A helical minibinder against CbpM

The starting design was a 91-residue helical minibinder that lay against the chaperone modulatory protein CbpM from Desulfocapsaceae, mainly through its first and fourth helices. All structures and binding outcomes described here were computed, and none was measured.

Target sequence: MKEKETGVVLDDNVSYDLKELCKVCKVKDDLVFDMINEGMLTPLGDSPKSWKFSATSIKKIQVAVRLQEDLGVNLPGAALALDLMEELEILRAKIGGERE

Starting design: MRRRSRRRYRRVIVRALAALESLLKKIKDPEIKEKLSKALNEIYVIVNGKGYPITPEDFAEKIIKLDEESQRKVRKKFKEAFKIVREALEQ

The two are predicted to dock like this:
């Protein structure tokens, strides 16, 4: 099983503050800041103290960390992969019956 | 293992390019077709210096080795390409 329990068990109703997110993902907050600056994460809230992140953010961080650690790709390259995974899922859902 | 992540990265890139190329062939509106063709060409130029793809494995490996600014450019162009596709499908 290459893909295991992702953030799927943690639905989007659950929110995490910055401290909780970093603890769960075992990352420093500077990675989270960098991911926000790259447009990879979009928290609710006006400031770091008030930010709320969904379980989807956990999945994105885990994928980004693995890609950077395993491949040495820069954060924008990891962001590209995350974008493409999302776009392919959208296309599959939208045109799966038309294209075979 | 690192090979699993590399294979996943390659597969995502390859599948995205294949999807865009497939949809390019099916778009009939010449203006939209030209926009998508141009966006794909720009992606290929940024990554491999030529307006057409090389092997899928070589393409993904080149992206991994790009500097951050070039990776951001590629990401932006992919976003533009998929936006064109979504608009074409809505029409």
């Amino acid at each position: 099983m290459k893909e295991k329990e992702t953030g799927v068990v943690l639905d989007d109703n659950v929110s995490y503050d910055l401290k909780e997110l970093c603890k769960v993902c075992k990352v420093k907050d500077d990675l989270v800041f960098d991911m926000i600056n790259e447009g990879m994460l979009t928290p609710l809230g006006d400031s770091p103290k008030s930010w709320k992140f969904s379980a989807t953010s956990i999945k994105k961080i885990q994928v980004a960390v693995r890609l950077q650690e395993d491949l040495g790709v820069n954060l924008p390259g990891a962001a590209l992969a995350l974008d493409l995974m999302e776009e392919l899922e959208i296309l599959r859902a939208k045109i799966g019956g038309e294209r075979e | 293992m690192r090979r699993r992540s590399r294979r996943r990265y390659r597969r995502v890139i390859v599948r995205a390019l294949a999807a865009l190329e497939s949809l390019l062939k099916k778009i009939k509106d010449p203006e939209i077709k030209e926009k998508l063709s141009k966006a794909l060409n720009e992606i290929y130029v940024i990554v491999n210096g030529k307006g057409y793809p090389i092997t899928p494995e070589d393409f993904a490996e080149k992206i991994i080795k790009l500097d951050e600014e070039s990776q951001r450019k590629v990401r932006k162009k992919f976003k533009e390409a998929f936006k064109i596709v979504r608009e074409a499908l809505e029409q």

The target offered a hydrophobic surface running from L67 and L71 through L80, A81, L84 and M85 to L88 and L91. The binder covered it with Y9, V12, I13, A16 and L23 from helix 1, I63 from helix 3, and F78 and F82 from helix 4. Along one edge, binder R72, R75, K79 and R86 faced the target's acidic E38, D83 and E87. Each round made replacements in the parent sequence, meaning the best design up to that point.

Computationally, the binder carrying A16F+R72Y bound far less well than the parent sequence. Binder A16 had rested against target L84, while R72 had formed a salt bridge with target E38. No reliable complex emerged for the variant. Phenylalanine may have crowded the interface, and tyrosine could not supply the charge, but the two effects could not be separated.

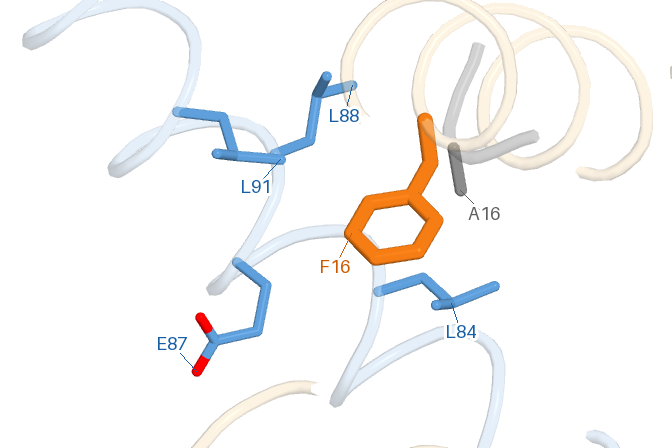
A16F is shown with target L84, E87, L88 and L91, the old side chain in gray, the new one in orange and the target residues in blue. The close-ups each come from a single predicted structure, whose polar contacts are dashed; the description keeps to bonds found in a majority of the models.

The predicted effect of S5R on binding was detrimental. In helix 1, the serine had hydrogen-bonded to target D70. Arginine made a salt bridge there and reached target L71, but it also came close to target R66, and that repulsion plausibly outweighed the new pairing.

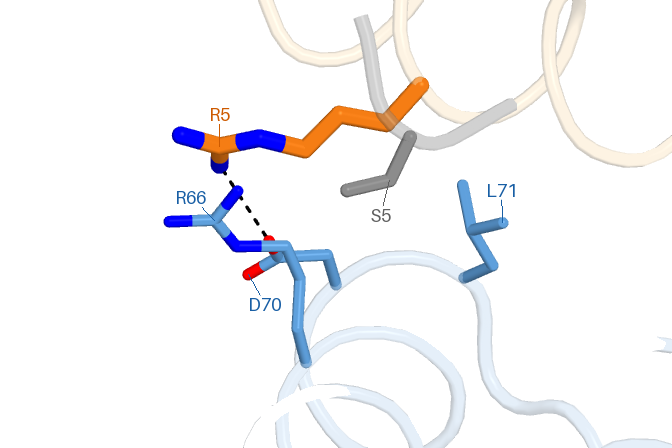
S5R is shown with target R66, D70 and L71.

The modeled complex suggested that I63V+I64V loosened binding. These helix 3 isoleucines had leaned on target L80 and V73, respectively. Shorter by a carbon, V63 only grazed L80 and V64 made no lasting contact. The hydrogen bond from the binder's L66 backbone to target N74 also disappeared, so this corner seemed to need the longer reach.

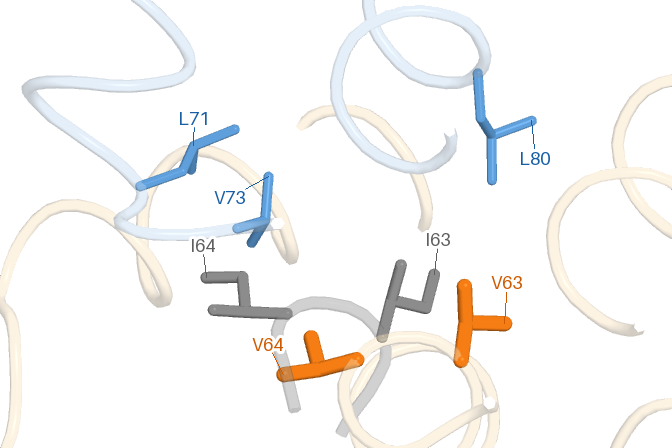
I63V+I64V is shown with target L71, V73 and L80.

My read on L66T was a probable loss in predicted affinity. This loop residue had engaged target N74 through its backbone, yet threonine lost the bond, and binder I63 came away from target L80. I suspect the leucine side chain helped hold the loop in position.

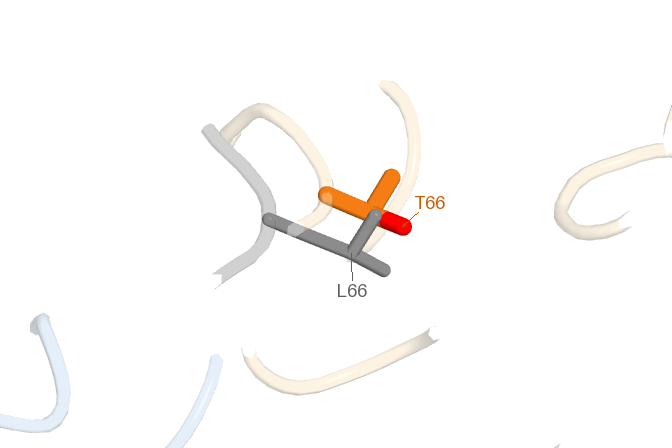
L66T is shown, with no target residue near enough to be drawn.

The next round modeled V74I+F82P, which appeared to impair binding severely. In helix 4, V74 had only brushed target L80, whereas F82 had covered target L84, E87 and L91. The variant could not be placed with confidence. Proline, which removes the ring and disrupts helices, was the likelier cause, though it was not tested alone.

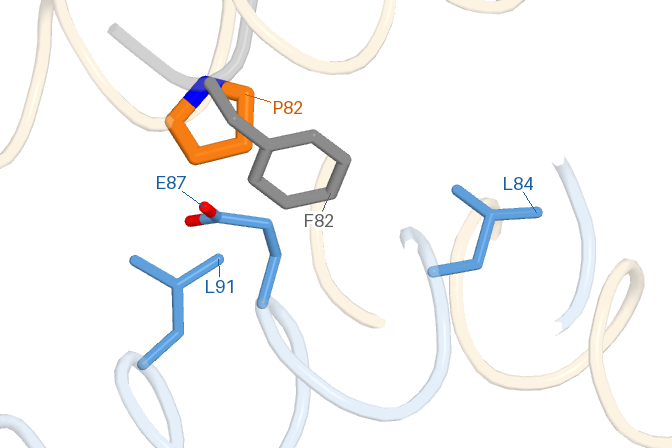
F82P is shown with target L84, E87 and L91.

With K26R+I64L, the binder's computed hold on the target loosened. Neither side chain at binder position 26 made a persistent contact, and L64 still met target V73. However, binder I13 left target L80, and the loop lost its bond to target N74, perhaps through a small shift in packing.

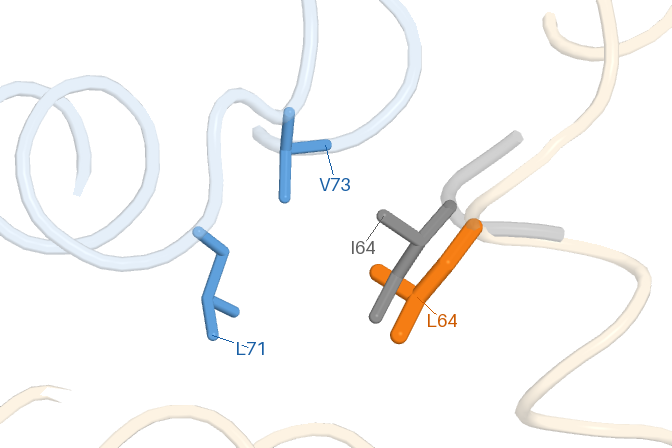
I64L is shown with target L71 and V73.

In the calculation, the binder carrying R75W compared very unfavorably with the parent sequence. This helix 4 arginine had lain across target A79 and L80, paired with target D83 and hydrogen-bonded to the backbone of target E38. The tryptophan variant gave no trustworthy arrangement, presumably because a rigid, neutral ring could not reproduce that combination of reach and charge.

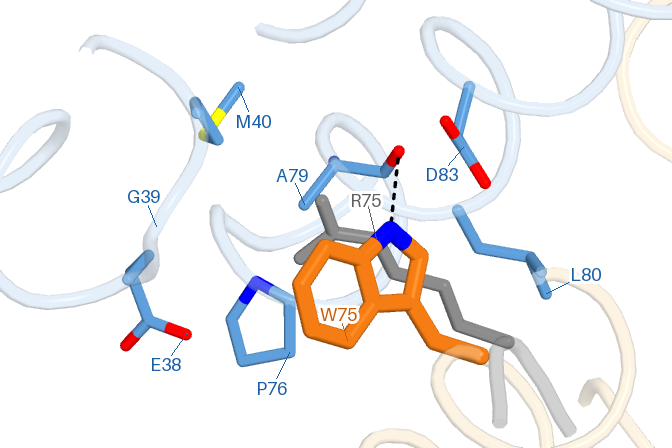
R75W is shown with target E38, G39, M40, P76, A79, L80 and D83.

The effect of R6I+E68M on predicted binding was neutral. Binder I6 met target L71 as the arginine had, and M68 kept the glutamate's contacts with target N74 and P76. These positions seemed to contribute packing more than charge. The starting design remained the parent sequence.

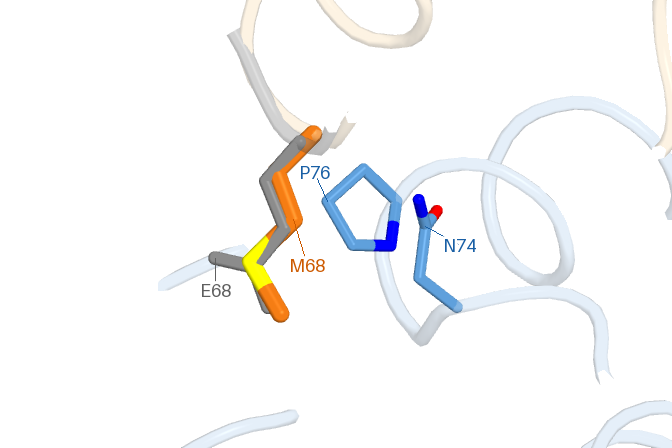
E68M is shown with target N74 and P76.

The model indicated that S5K+E90Y weakened binding. Binder K5 touched target D70 and L71 but lacked the serine's hydrogen bond. At the end of helix 4, Y90 lay against target K94 without the glutamate's salt bridge. Either lost polar interaction could have been responsible.

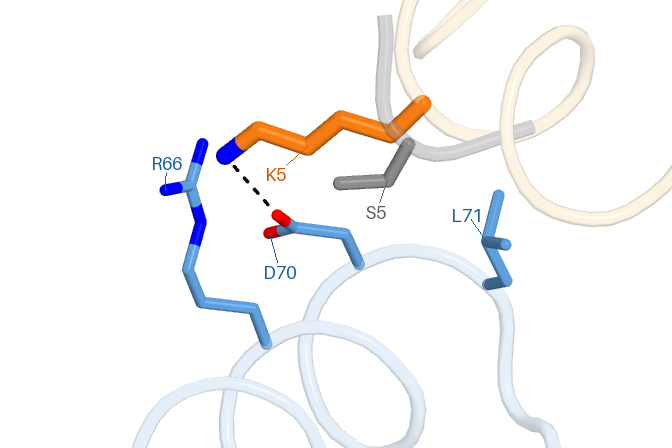
S5K is shown with target R66, D70 and L71.

I read S5N+F82M as probably a large loss in modeled affinity. The replacements altered both the serine bonded to target D70 and the ring lying over target L84, E87 and L91. With no dependable complex to inspect, I could not divide the blame between them.

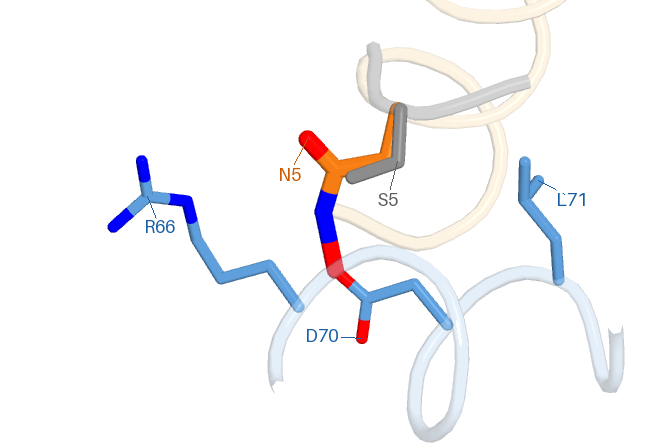
S5N is shown with target R66, D70 and L71.

When V12L+R15D was modeled, it appeared to enhance binding. In helix 1, L12 kept the valine's contacts with target L84 and M85 and extended to A81. Binder D15 gave up the arginine's packing against target L88 and formed a salt bridge with target R92. Fuller hydrophobic packing, better charge matching or both could explain the gain, and the pair was carried into the parent sequence.

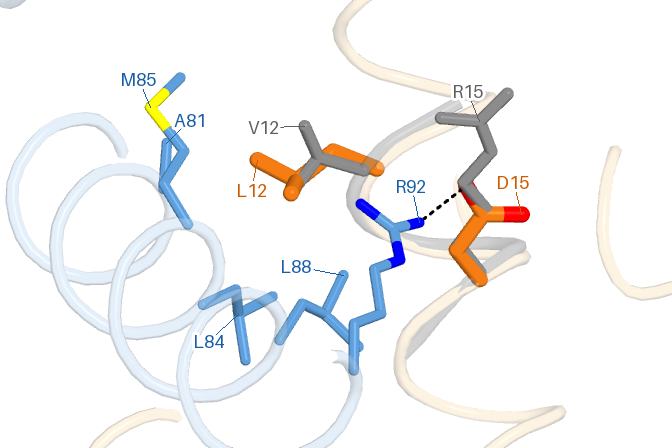
V12L+R15D is shown with target A81, L84, M85, L88 and R92.

With K26L, the predicted grip on the target slackened. The helix 1 lysine had only just reached target E98, and leucine found no stable partner. A weak electrostatic attraction may have been lost, but the contacts did not really explain the result.

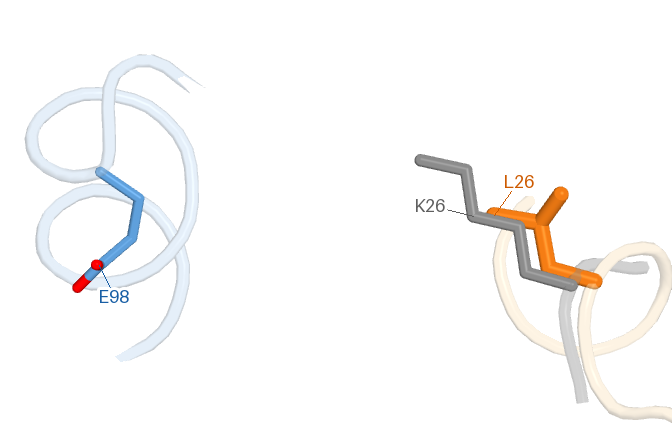
K26L is shown with target E98.

Computationally, the binder carrying Y9W bound better than the parent sequence. This helix 1 tyrosine had sat against target L71 and A81 and hydrogen-bonded to the backbone of target G77. Tryptophan kept the packing and dropped the bond. The contacts alone did not account for the gain, though the larger ring may have filled this hydrophobic patch more completely. Y9W joined the parent sequence.

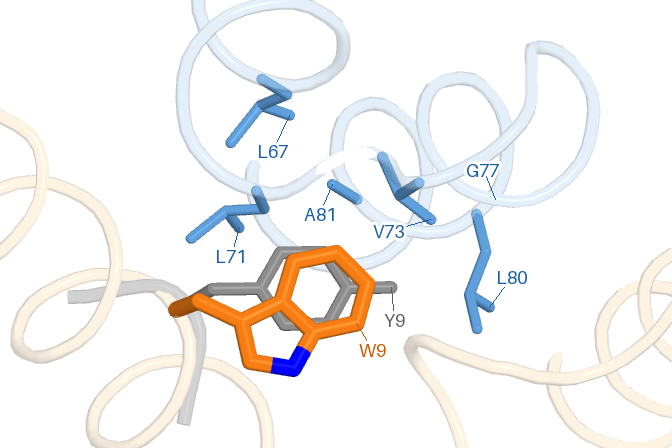
Y9W is shown with target L67, L71, V73, G77, L80 and A81.

The computed effect of Q71A+K73R was neutral. In helix 4, A71 retained target P76 but lost G77, while position 73 had no regular partner before or after. Binder W9 picked up target L67 and V73, and S5 reached target L71, possibly compensating. The pair was not kept.

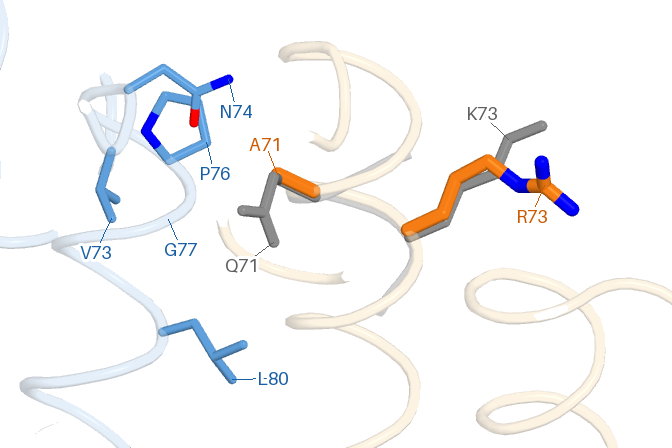
Q71A+K73R is shown with target V73, N74, P76, G77 and L80.

The modeled complex suggested that R4E did not change binding. Neither side chain at this helix 1 position steadily engaged the target, which probably explained why a charge reversal was tolerated. The parent sequence stayed as it was.

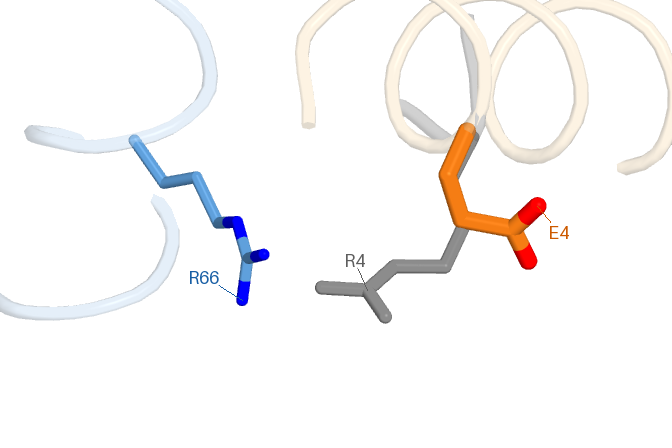
R4E is shown with target R66.

My read on L12M+F82M was that predicted affinity probably fell sharply. Binder L12 had covered target A81, L84 and M85, and F82 had met target L84 and E87. The variant had no convincing placement. F82M had now appeared in two badly weakened designs, which cast suspicion on losing the ring, although each carried another replacement.

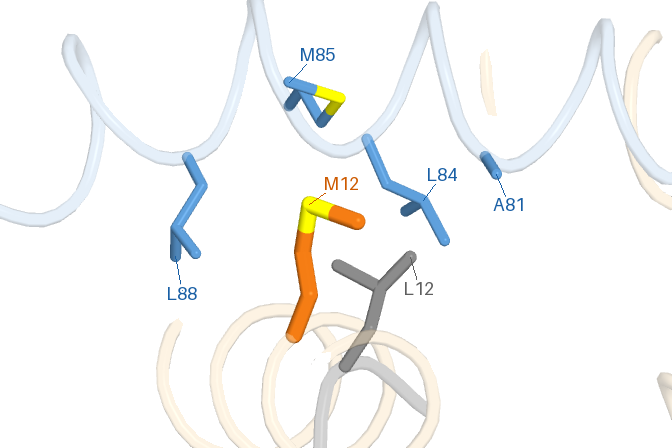
L12M is shown with target A81, L84, M85 and L88.

The best design overall carried Y9W+V12L+R15D. It had a confidently modeled interface and was predicted to bind far better than the start. The salt bridge from binder D15 to target R92 did not persist in this model, so I would not lean heavily on it.

Final design: MRRRSRRRWRRLIVDALAALESLLKKIKDPEIKEKLSKALNEIYVIVNGKGYPITPEDFAEKIIKLDEESQRKVRKKFKEAFKIVREALEQ

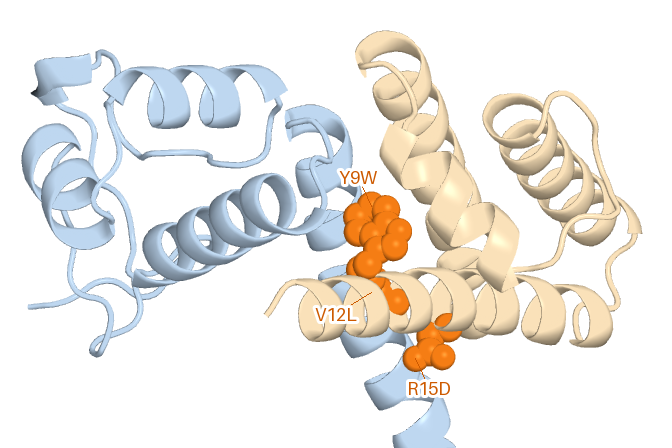
The whole final complex is shown with the target in pale blue, the binder in pale orange and the side chains that differ from the start as orange spheres.

Against this target, the predictions favor substantial hydrophobic side chains on helix 1: tryptophan at binder position 9 over target L71 and A81, and leucine at 12 over target A81, L84 and M85, the latter introduced together with aspartate at 15. On helix 4 they favor arginine at 75, linking target E38 and D83, and probably phenylalanine at 82 against target L84. They also favor serine at 5 beside target D70, leucine at 66 in the loop and, for unclear reasons, lysine at 26. Paired replacements give weaker support for keeping binder I63, I64 and A16, along with the salt bridges made by R72 and E90. Binder positions 4, 6, 68, 71 and 73 look more forgiving. The predictions discourage a long cation at position 5 near target R66, shorter side chains in the helix 3 contact, proline within helix 4, and aromatic rings in place of the charged residues along the edge of the interface.